Target: the retrotransposon Copia-like N-terminal domain-containing protein of Vitis vinifera.

Target sequence: MAFSSSASSNVIFAPPNIGHLVSIKLSDTNYLIWSSQIVLVLKSHDLMGFVDGFEPCPSKSLDGSLNPAYILWNKKDQCVLSWINATLSDKVLASVYGITSAREVWSSLANKFASQSRTRVHHLKRKL

Starting nanobody, numbered sequentially along the chain: QVQLQESGGGSVQPGGSLTLSCAASGYTSSIDRMGWFRQAPGKENEGVAAITVGSGTTTYADSVKGRFTISRDNAKDTVYLRMNSLKPEDTAIYYCASSDLSTGLFGYFGYWGQGTQVTVSS

The predicted pose of the binder on its target:
Amino acid sequence: MAFSSSASSNVIFAPPNIGHLVSIKLSDTNYLIWSSQIVLVLKSHDLMGFVDGFEPCPSKSLDGSLNPAYILWNKKDQCVLSWINATLSDKVLASVYGITSAREVWSSLANKFASQSRTRVHHLKRKL
Amino acid sequence: QVQLQESGGGSVQPGGSLTLSCAASGYTSSIDRMGWFRQAPGKENEGVAAITVGSGTTTYADSVKGRFTISRDNAKDTVYLRMNSLKPEDTAIYYCASSDLSTGLFGYFGYWGQGTQVTVSS
């Protein structure tokens, strides 16, 4: 039972096991199904903001010292990043190797695969 | 393809108000969500407000809740961001963004406008 911790500075964030909720690995043919499973996990843990831009990275420094809000944010961001990476096939993981933010990986994958799906939806809508 | 055009940016004093508009054109029937993002100098792009076309459901960044209102004209493919009680920290380039049905259910905004500057200074 997750309590929202977006405002809390001292909550230890322990990543949940998502293997039961995301049973497939992202490949060339299953982006919509894969992303829907990830989104359900993200929404249930109040982490959607780390991929859609509504939880921006705080300043690393506050008044000349390391900002505690940045530290917590980074732990959550790296957790989301690790969940995404763990659900990618080897080929897809290689294509995003070296990206270190969850939002950037999410956007890269969406841009690569969703435009292919959008082309198909666009084609079908034109026929109607 | 969807094309987005922002308007309504400008300079305003702290405490003032400004309304941004974003007109969508092209294959707008595929739009799932429309929204606003902003980028201040030296900062990352951040979400400000978004609205889901079908349900009218809105999302706001915590920093703007109670001050900003997003709305959509049902007769047009246009969204508005009414910004009240503006602060110097709201100074940024504001971008309109949209998602489509193939991606928008999953928090991805694939189409972006060119941006409009909002400056709040005394």

All structures and binding outcomes here are computed predictions, not measurements.

## Round 1: L105Y

The binder's L105, in CDR3, only grazes the target's V39. What does a tyrosine do in its place?

Result: The modelled interface is about the same, and the starting design remains the parent. Y105 rests against the target's A114, while the binder's Y111 loses its hydrogen bond to the target's R118. The gain and loss may offset each other.

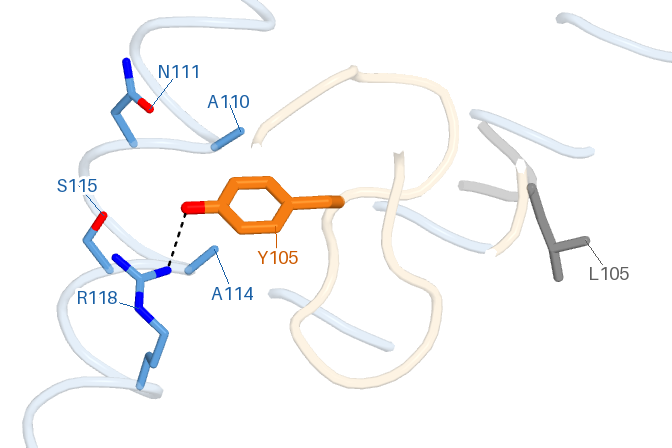
L105Y near target A110, N111, A114 and R118, with the old binder laid onto the new pose; the old side chain is gray, the new one orange and target residues blue. Dashes in these pictures mark polar contacts in a single prediction; the description keeps to bonds found in a majority of the models.

## Round 2: G107L

The binder's G107, in CDR3, lightly brushes the target's M48, V51, D52 and W106. How does leucine fare here?

Result: The replacement is disfavored by the calculation and is dropped. The complex can no longer be placed reliably, so its contacts are unknown. Glycine may suit this spot because the surrounding target residues leave little room for a side chain.

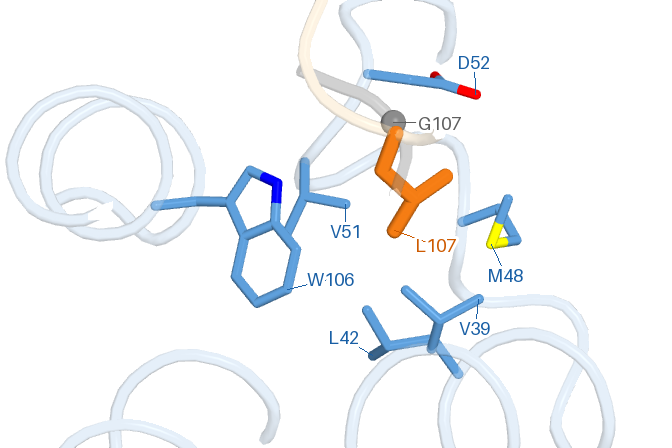
G107L with target V39, L42, M48, V51, D52 and W106.

## Round 3: S102T

In CDR3, the binder's S102 lies against the target's R118. What follows when threonine adds a methyl group?

Result: The calculation sees little difference, and the parent stays. T102 only skims the target's L32 and R118, and the hydrogen bond from the binder's Y111 to R118 disappears. Neither change seems to matter much.

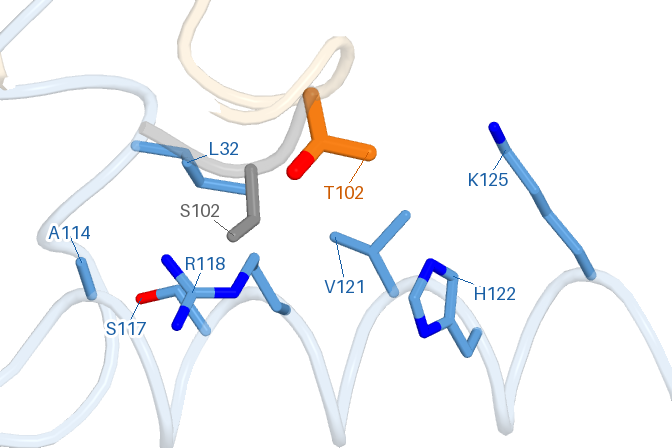
S102T with target L32, A114, S117 and R118.

## Round 4: T59W

The binder's T59, in CDR2, leans on F54 in a target loop. How does tryptophan do beside that ring?

Result: The modelled interface deteriorates sharply, and the parent is kept. No dependable binding arrangement emerges. Aromatic rings often pair well, but the broad, rigid indole may be too hard to accommodate here.

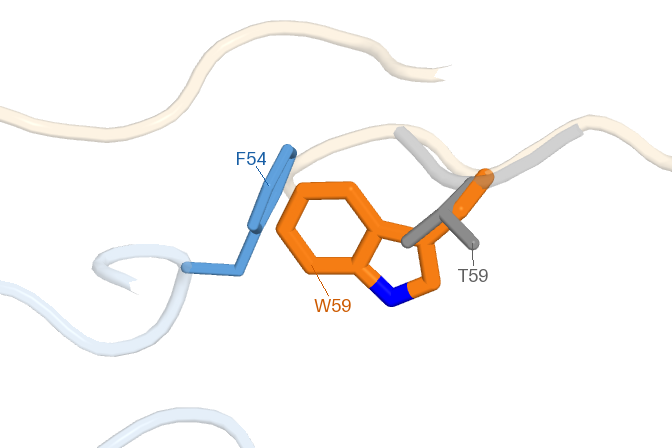
T59W with target F54, the variant laid onto the earlier design's pose.

## Round 5: F106W

The binder's F106, in CDR3, contacts L32, S35 and V39 on a target helix, and makes a backbone hydrogen bond to the target's W106. What is the effect of enlarging its ring to tryptophan?

Result: The calculation disfavors the replacement, so it is set aside. The binder's placement becomes uncertain. One plausible reading is that the space beside this helix cannot take a larger side chain.

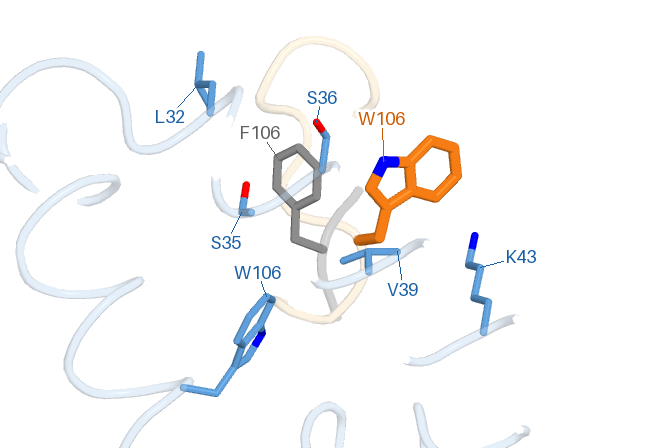
F106W with target L32, S35, S36, V39, K43 and W106.

## Round 6: D100Y

The binder's D100, in CDR3, forms a salt bridge with the target's R118. What happens when tyrosine takes its place?

Result: The modelled interface deteriorates, and D100 stays. The prediction offers no trustworthy pose to inspect. Tyrosine cannot supply the negative charge that complements arginine, which is a likely cause, although its bulk could also contribute.

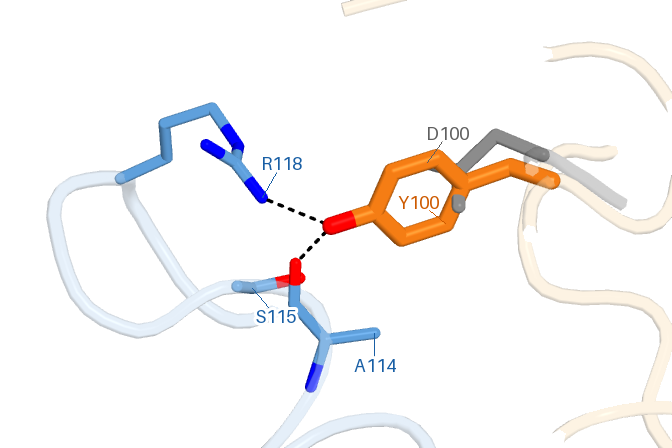
D100Y with target A114, S115 and R118.

## Round 7: Y111K

The binder's Y111, in CDR3, lies against the target's R118 and hydrogen-bonds to it. How does the design respond to lysine there?

Result: The modelled interface holds roughly steady, and the parent is unchanged. K111 makes no consistent contact with the target. As in rounds 1 and 3, losing the tyrosine's hydrogen bond costs little, which suggests that it is dispensable.

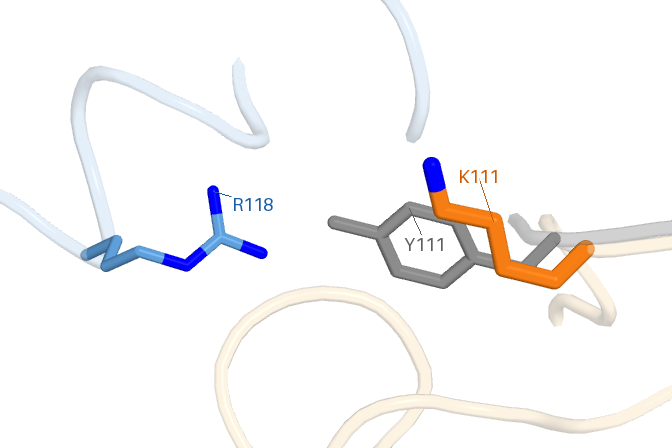
Y111K with target R118.

## Round 8: L105W

The binder's L105 has only its faint contact with the target's V39. What does tryptophan make of this position?

Result: The replacement is neither favored nor disfavored, and it is not carried forward. W105 brushes the target's S36, V39 and K43, and the binder's Y111 again loses its hydrogen bond to the target's R118. The large ring apparently finds nowhere to bury itself.

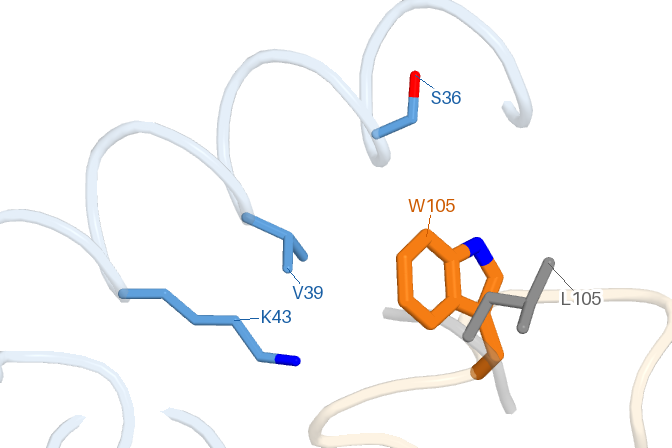
L105W with target S36, V39 and K43.

## Round 9: T59R

The binder's T59 sits against the target's F54. What changes with a long, positively charged arginine?

Result: The modelled interface improves, and T59R becomes the parent. R59 keeps the contact with F54 and adds a salt bridge to the target's D52. Arginine probably suits the site because, unlike tryptophan, it has a slender, flexible stem that can lie along the ring while its charged tip reaches the acid.

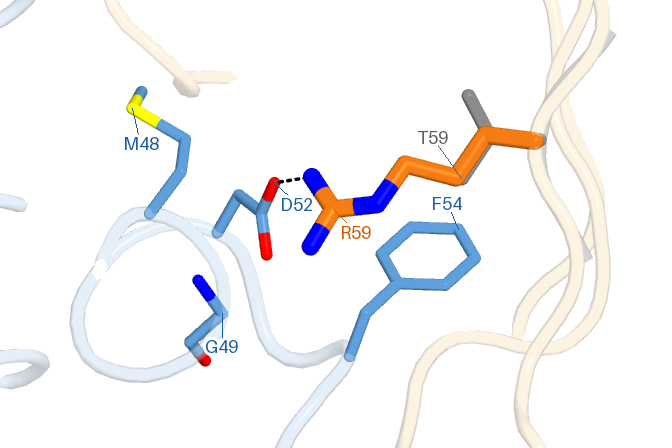
T59R with target M48, G49, D52 and F54.

## Round 10: Y108E

The binder's Y108, in CDR3, covers S107, A110 and N111 on a target helix and hydrogen-bonds to N111. How does glutamate compare?

Result: The calculation strongly disfavors it, and the parent stands. The binder shifts, with E108 now against the target's W106. The binder's T103 leaves the target's A114, and its framework residue F37 meets the target's F54. A charged side chain seems a poor substitute for a flat ring on this uncharged patch.

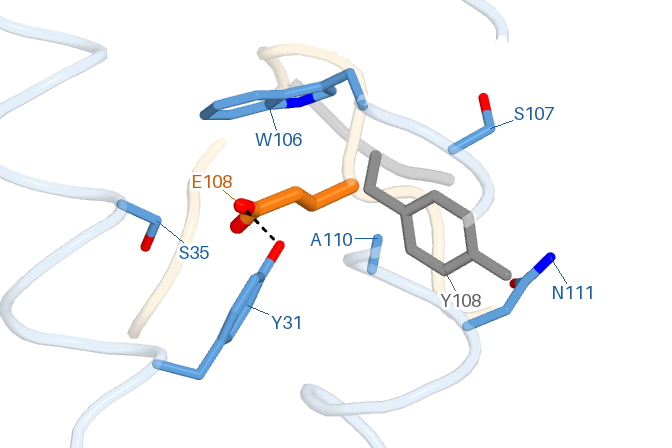
Y108E with target Y31, S35, W106, S107, A110 and N111.

## Round 11: L105I

In the new parent, the binder's L105 still just skims the target's V39. Does its isomer isoleucine behave differently?

Result: There is no appreciable change in the modelled interface, so leucine stays. I105 has no persistent target contact. Together with tyrosine and tryptophan, this suggests that hydrophobic shape counts for little at this position.

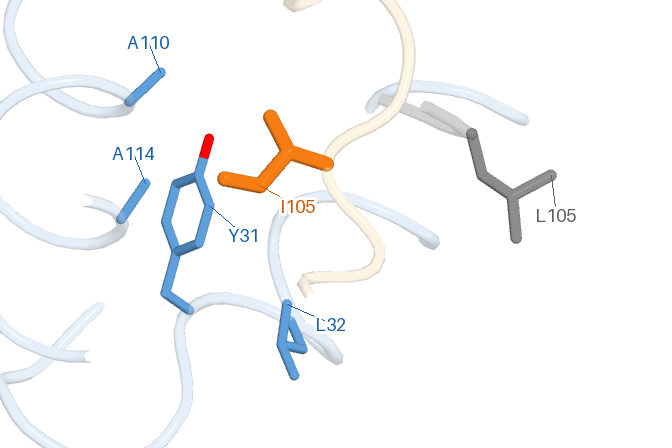
L105I with target Y31, L32, A110 and A114, the old binder laid onto the new pose.

## Round 12: L105D

What happens if the binder's L105, with its slight touch on the target's V39, becomes a negatively charged aspartate?

Result: The replacement is favored by the calculation, making T59R/L105D the parent. D105 has only glancing contacts with the target's V39, K43 and M48, so close packing does not explain the gain. Attraction to the positive K43 is a possibility, and it would fit the indifference to the uncharged replacements.

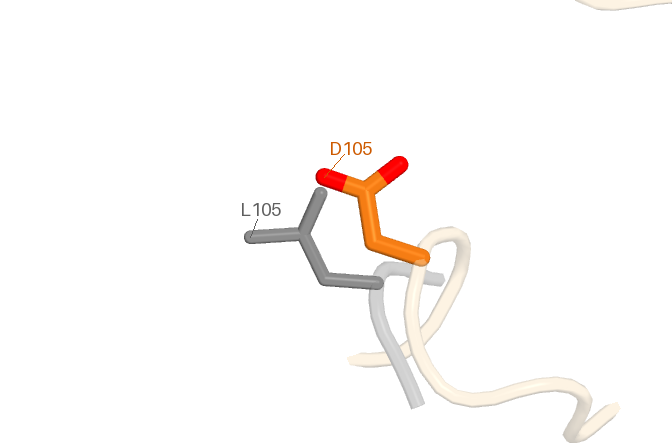
L105D, with no target residue close enough to be drawn.

## Round 13: Y108L

In this parent, the binder's Y108 rests on the target's A110 and N111, with a hydrogen bond to the latter. How does leucine perform there?

Result: The modelled interface deteriorates, and Y108 is retained. L108 contacts the target's W106 and A110 in a shifted pose, and the binder's D100 loses both its packing and its salt bridge with the target's R118. Since glutamate also moves the binder, the ring may help hold CDR3 in register; hydrophobicity alone seems insufficient.

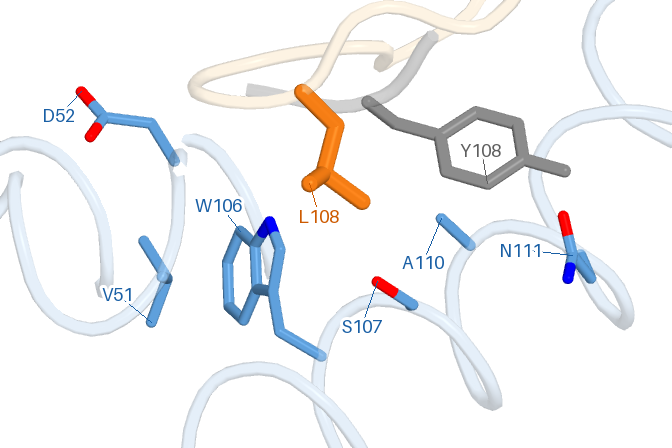
Y108L with target V51, D52, W106, S107, A110 and N111.

## Round 14: A50F

The binder's A50, in CDR2, now makes only marginal contact with the target's F54. What comes of putting phenylalanine there?

Result: The computed outcome is much the same, and the replacement is not adopted. The binder's F50 and F37 both settle against F54. These contacts bring no clear benefit, perhaps because the binder's R59 already engages that ring.

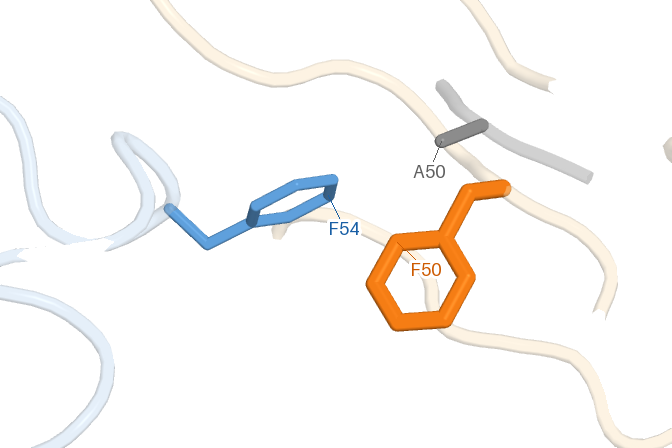
A50F with target F54.

## Round 15: R59M

The binder's R59 forms a salt bridge with the target's D52 and lies along F54. How does methionine, also long but uncharged, compare?

Result: Methionine is disfavored by the calculation, so R59 remains. M59 still contacts F54, as the binder's F37 now does, but the salt bridge is gone. The binder's D100 also packs less closely with the target's R118. With threonine and methionine both touching F54, arginine's advantage most likely lies in its charge.

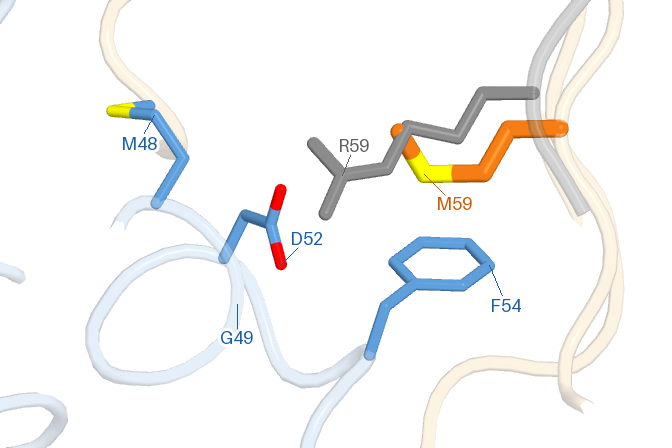
R59M with target M48, G49, D52 and F54.

## Round 16: G107N

The binder's G107 remains in light contact with the target's M48, V51, D52 and W106. What does a polar asparagine do here?

Result: The modelled interface deteriorates, and glycine is kept. N107 presses against the target's M48 and the pose moves. The binder's F106 comes away from the target's L32 and S35, and its D100 loses packing with the target's R118. Polar and nonpolar replacements both fare worse, pointing to tight space or a backbone shape that needs glycine.

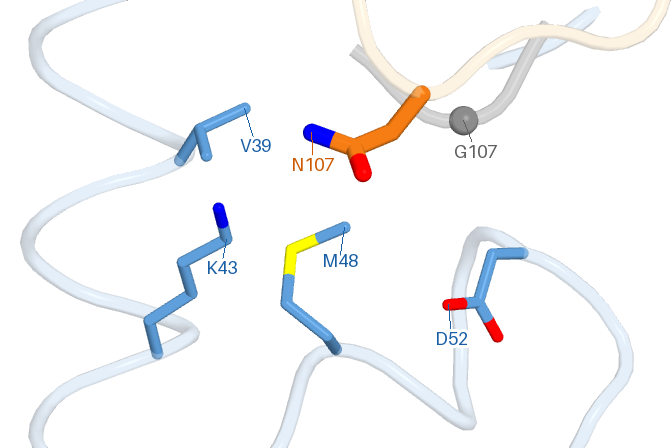
G107N with target V39, K43, M48 and D52.

## Round 17: F106V

The binder's F106 now lies across the target's L32, S35, S36 and V39, and keeps its backbone hydrogen bond to the target's W106. What is the effect of a smaller, branched valine?

Result: The modelled interface improves, and T59R/L105D/F106V becomes the parent. V106 nestles against the target's V39 and W106 and preserves the hydrogen bond, while giving up the packing with L32, S35 and S36. A compact side chain may let the loop seat more comfortably, consistent with tryptophan faring worse than phenylalanine.

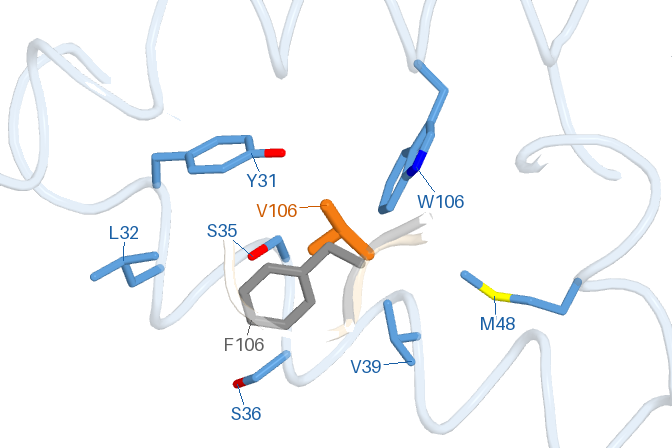
F106V with target Y31, L32, S35, S36, V39, M48 and W106.

## Round 18: Y108F

The binder's Y108 contacts the target's S107, A110 and N111 and hydrogen-bonds to N111. What happens when phenylalanine removes just the hydroxyl?

Result: The calculation rates the two about equally, and the parent stays. F108 covers the same target residues without the hydrogen bond. Set beside glutamate and leucine, this implies that the aromatic ring matters more than the hydroxyl.

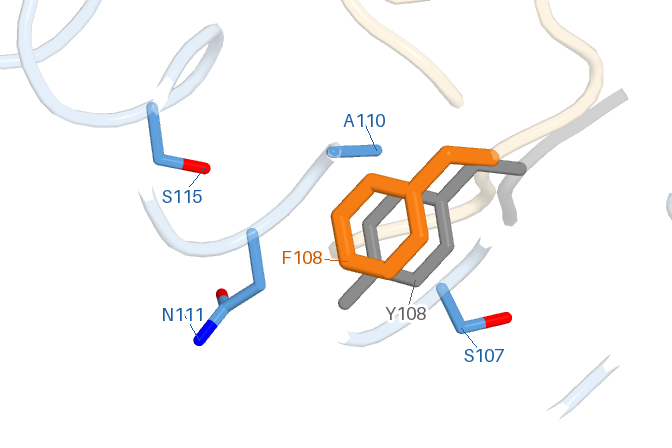
Y108F with target S107, A110, N111 and S115.

## The resulting design

The best design overall is T59R/L105D/F106V. The calculation favors it over the start by a wide margin, though its predicted interface is only moderately confident.

Final sequence: QVQLQESGGGSVQPGGSLTLSCAASGYTSSIDRMGWFRQAPGKENEGVAAITVGSGTTRYADSVKGRFTISRDNAKDTVYLRMNSLKPEDTAIYYCASSDLSTGDVGYFGYWGQGTQVTVSS

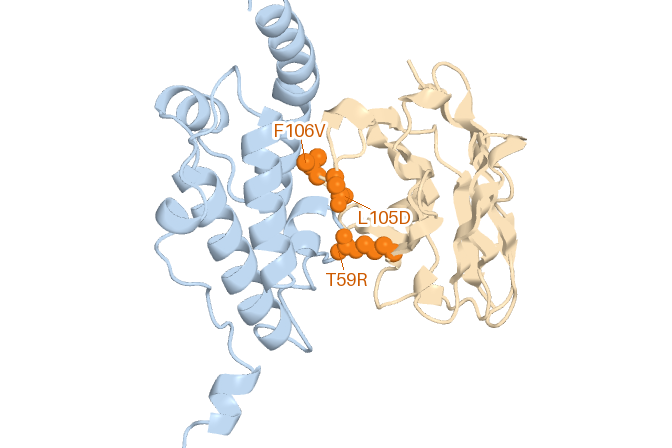
The whole final complex, with the target in pale blue, the binder in pale orange and the side chains that differ from the start as orange spheres.

## What this target wants

The predictions favor well-placed charges on the binder: arginine at 59 to pair with the target's D52 while lying along F54, and aspartate at 100 for the target's R118. They also favor aspartate at 105, which forms a salt bridge with the target's K43 in the final model, although that bridge is absent when the replacement first appears.

Within CDR3, they favor a compact hydrophobic residue at 106 against the target's V39 and W106, glycine at 107, and an aromatic ring at 108, tyrosine or phenylalanine, over the target's S107, A110 and N111.

Other modelled contacts go untested. In the binder's framework, E44 and E46 meet the target's P56, E44 hydrogen-bonds to the backbone of C57, N45 to R103, and G47 to the backbone of G53. The binder's T103 rests on the target's A114, and its R33, in CDR1, sits near the like-charged target K43, a possible repulsion.

The predictions argue against tryptophan at binder positions 59 and 106, giving up the charge at 59 or 100, adding a side chain at 107, and removing the ring at 108. The replacements tried at 50, 102 and 111, and the uncharged ones at 105, make little computed difference. Overall, the calculation favors matched charges and a close fit over added bulk.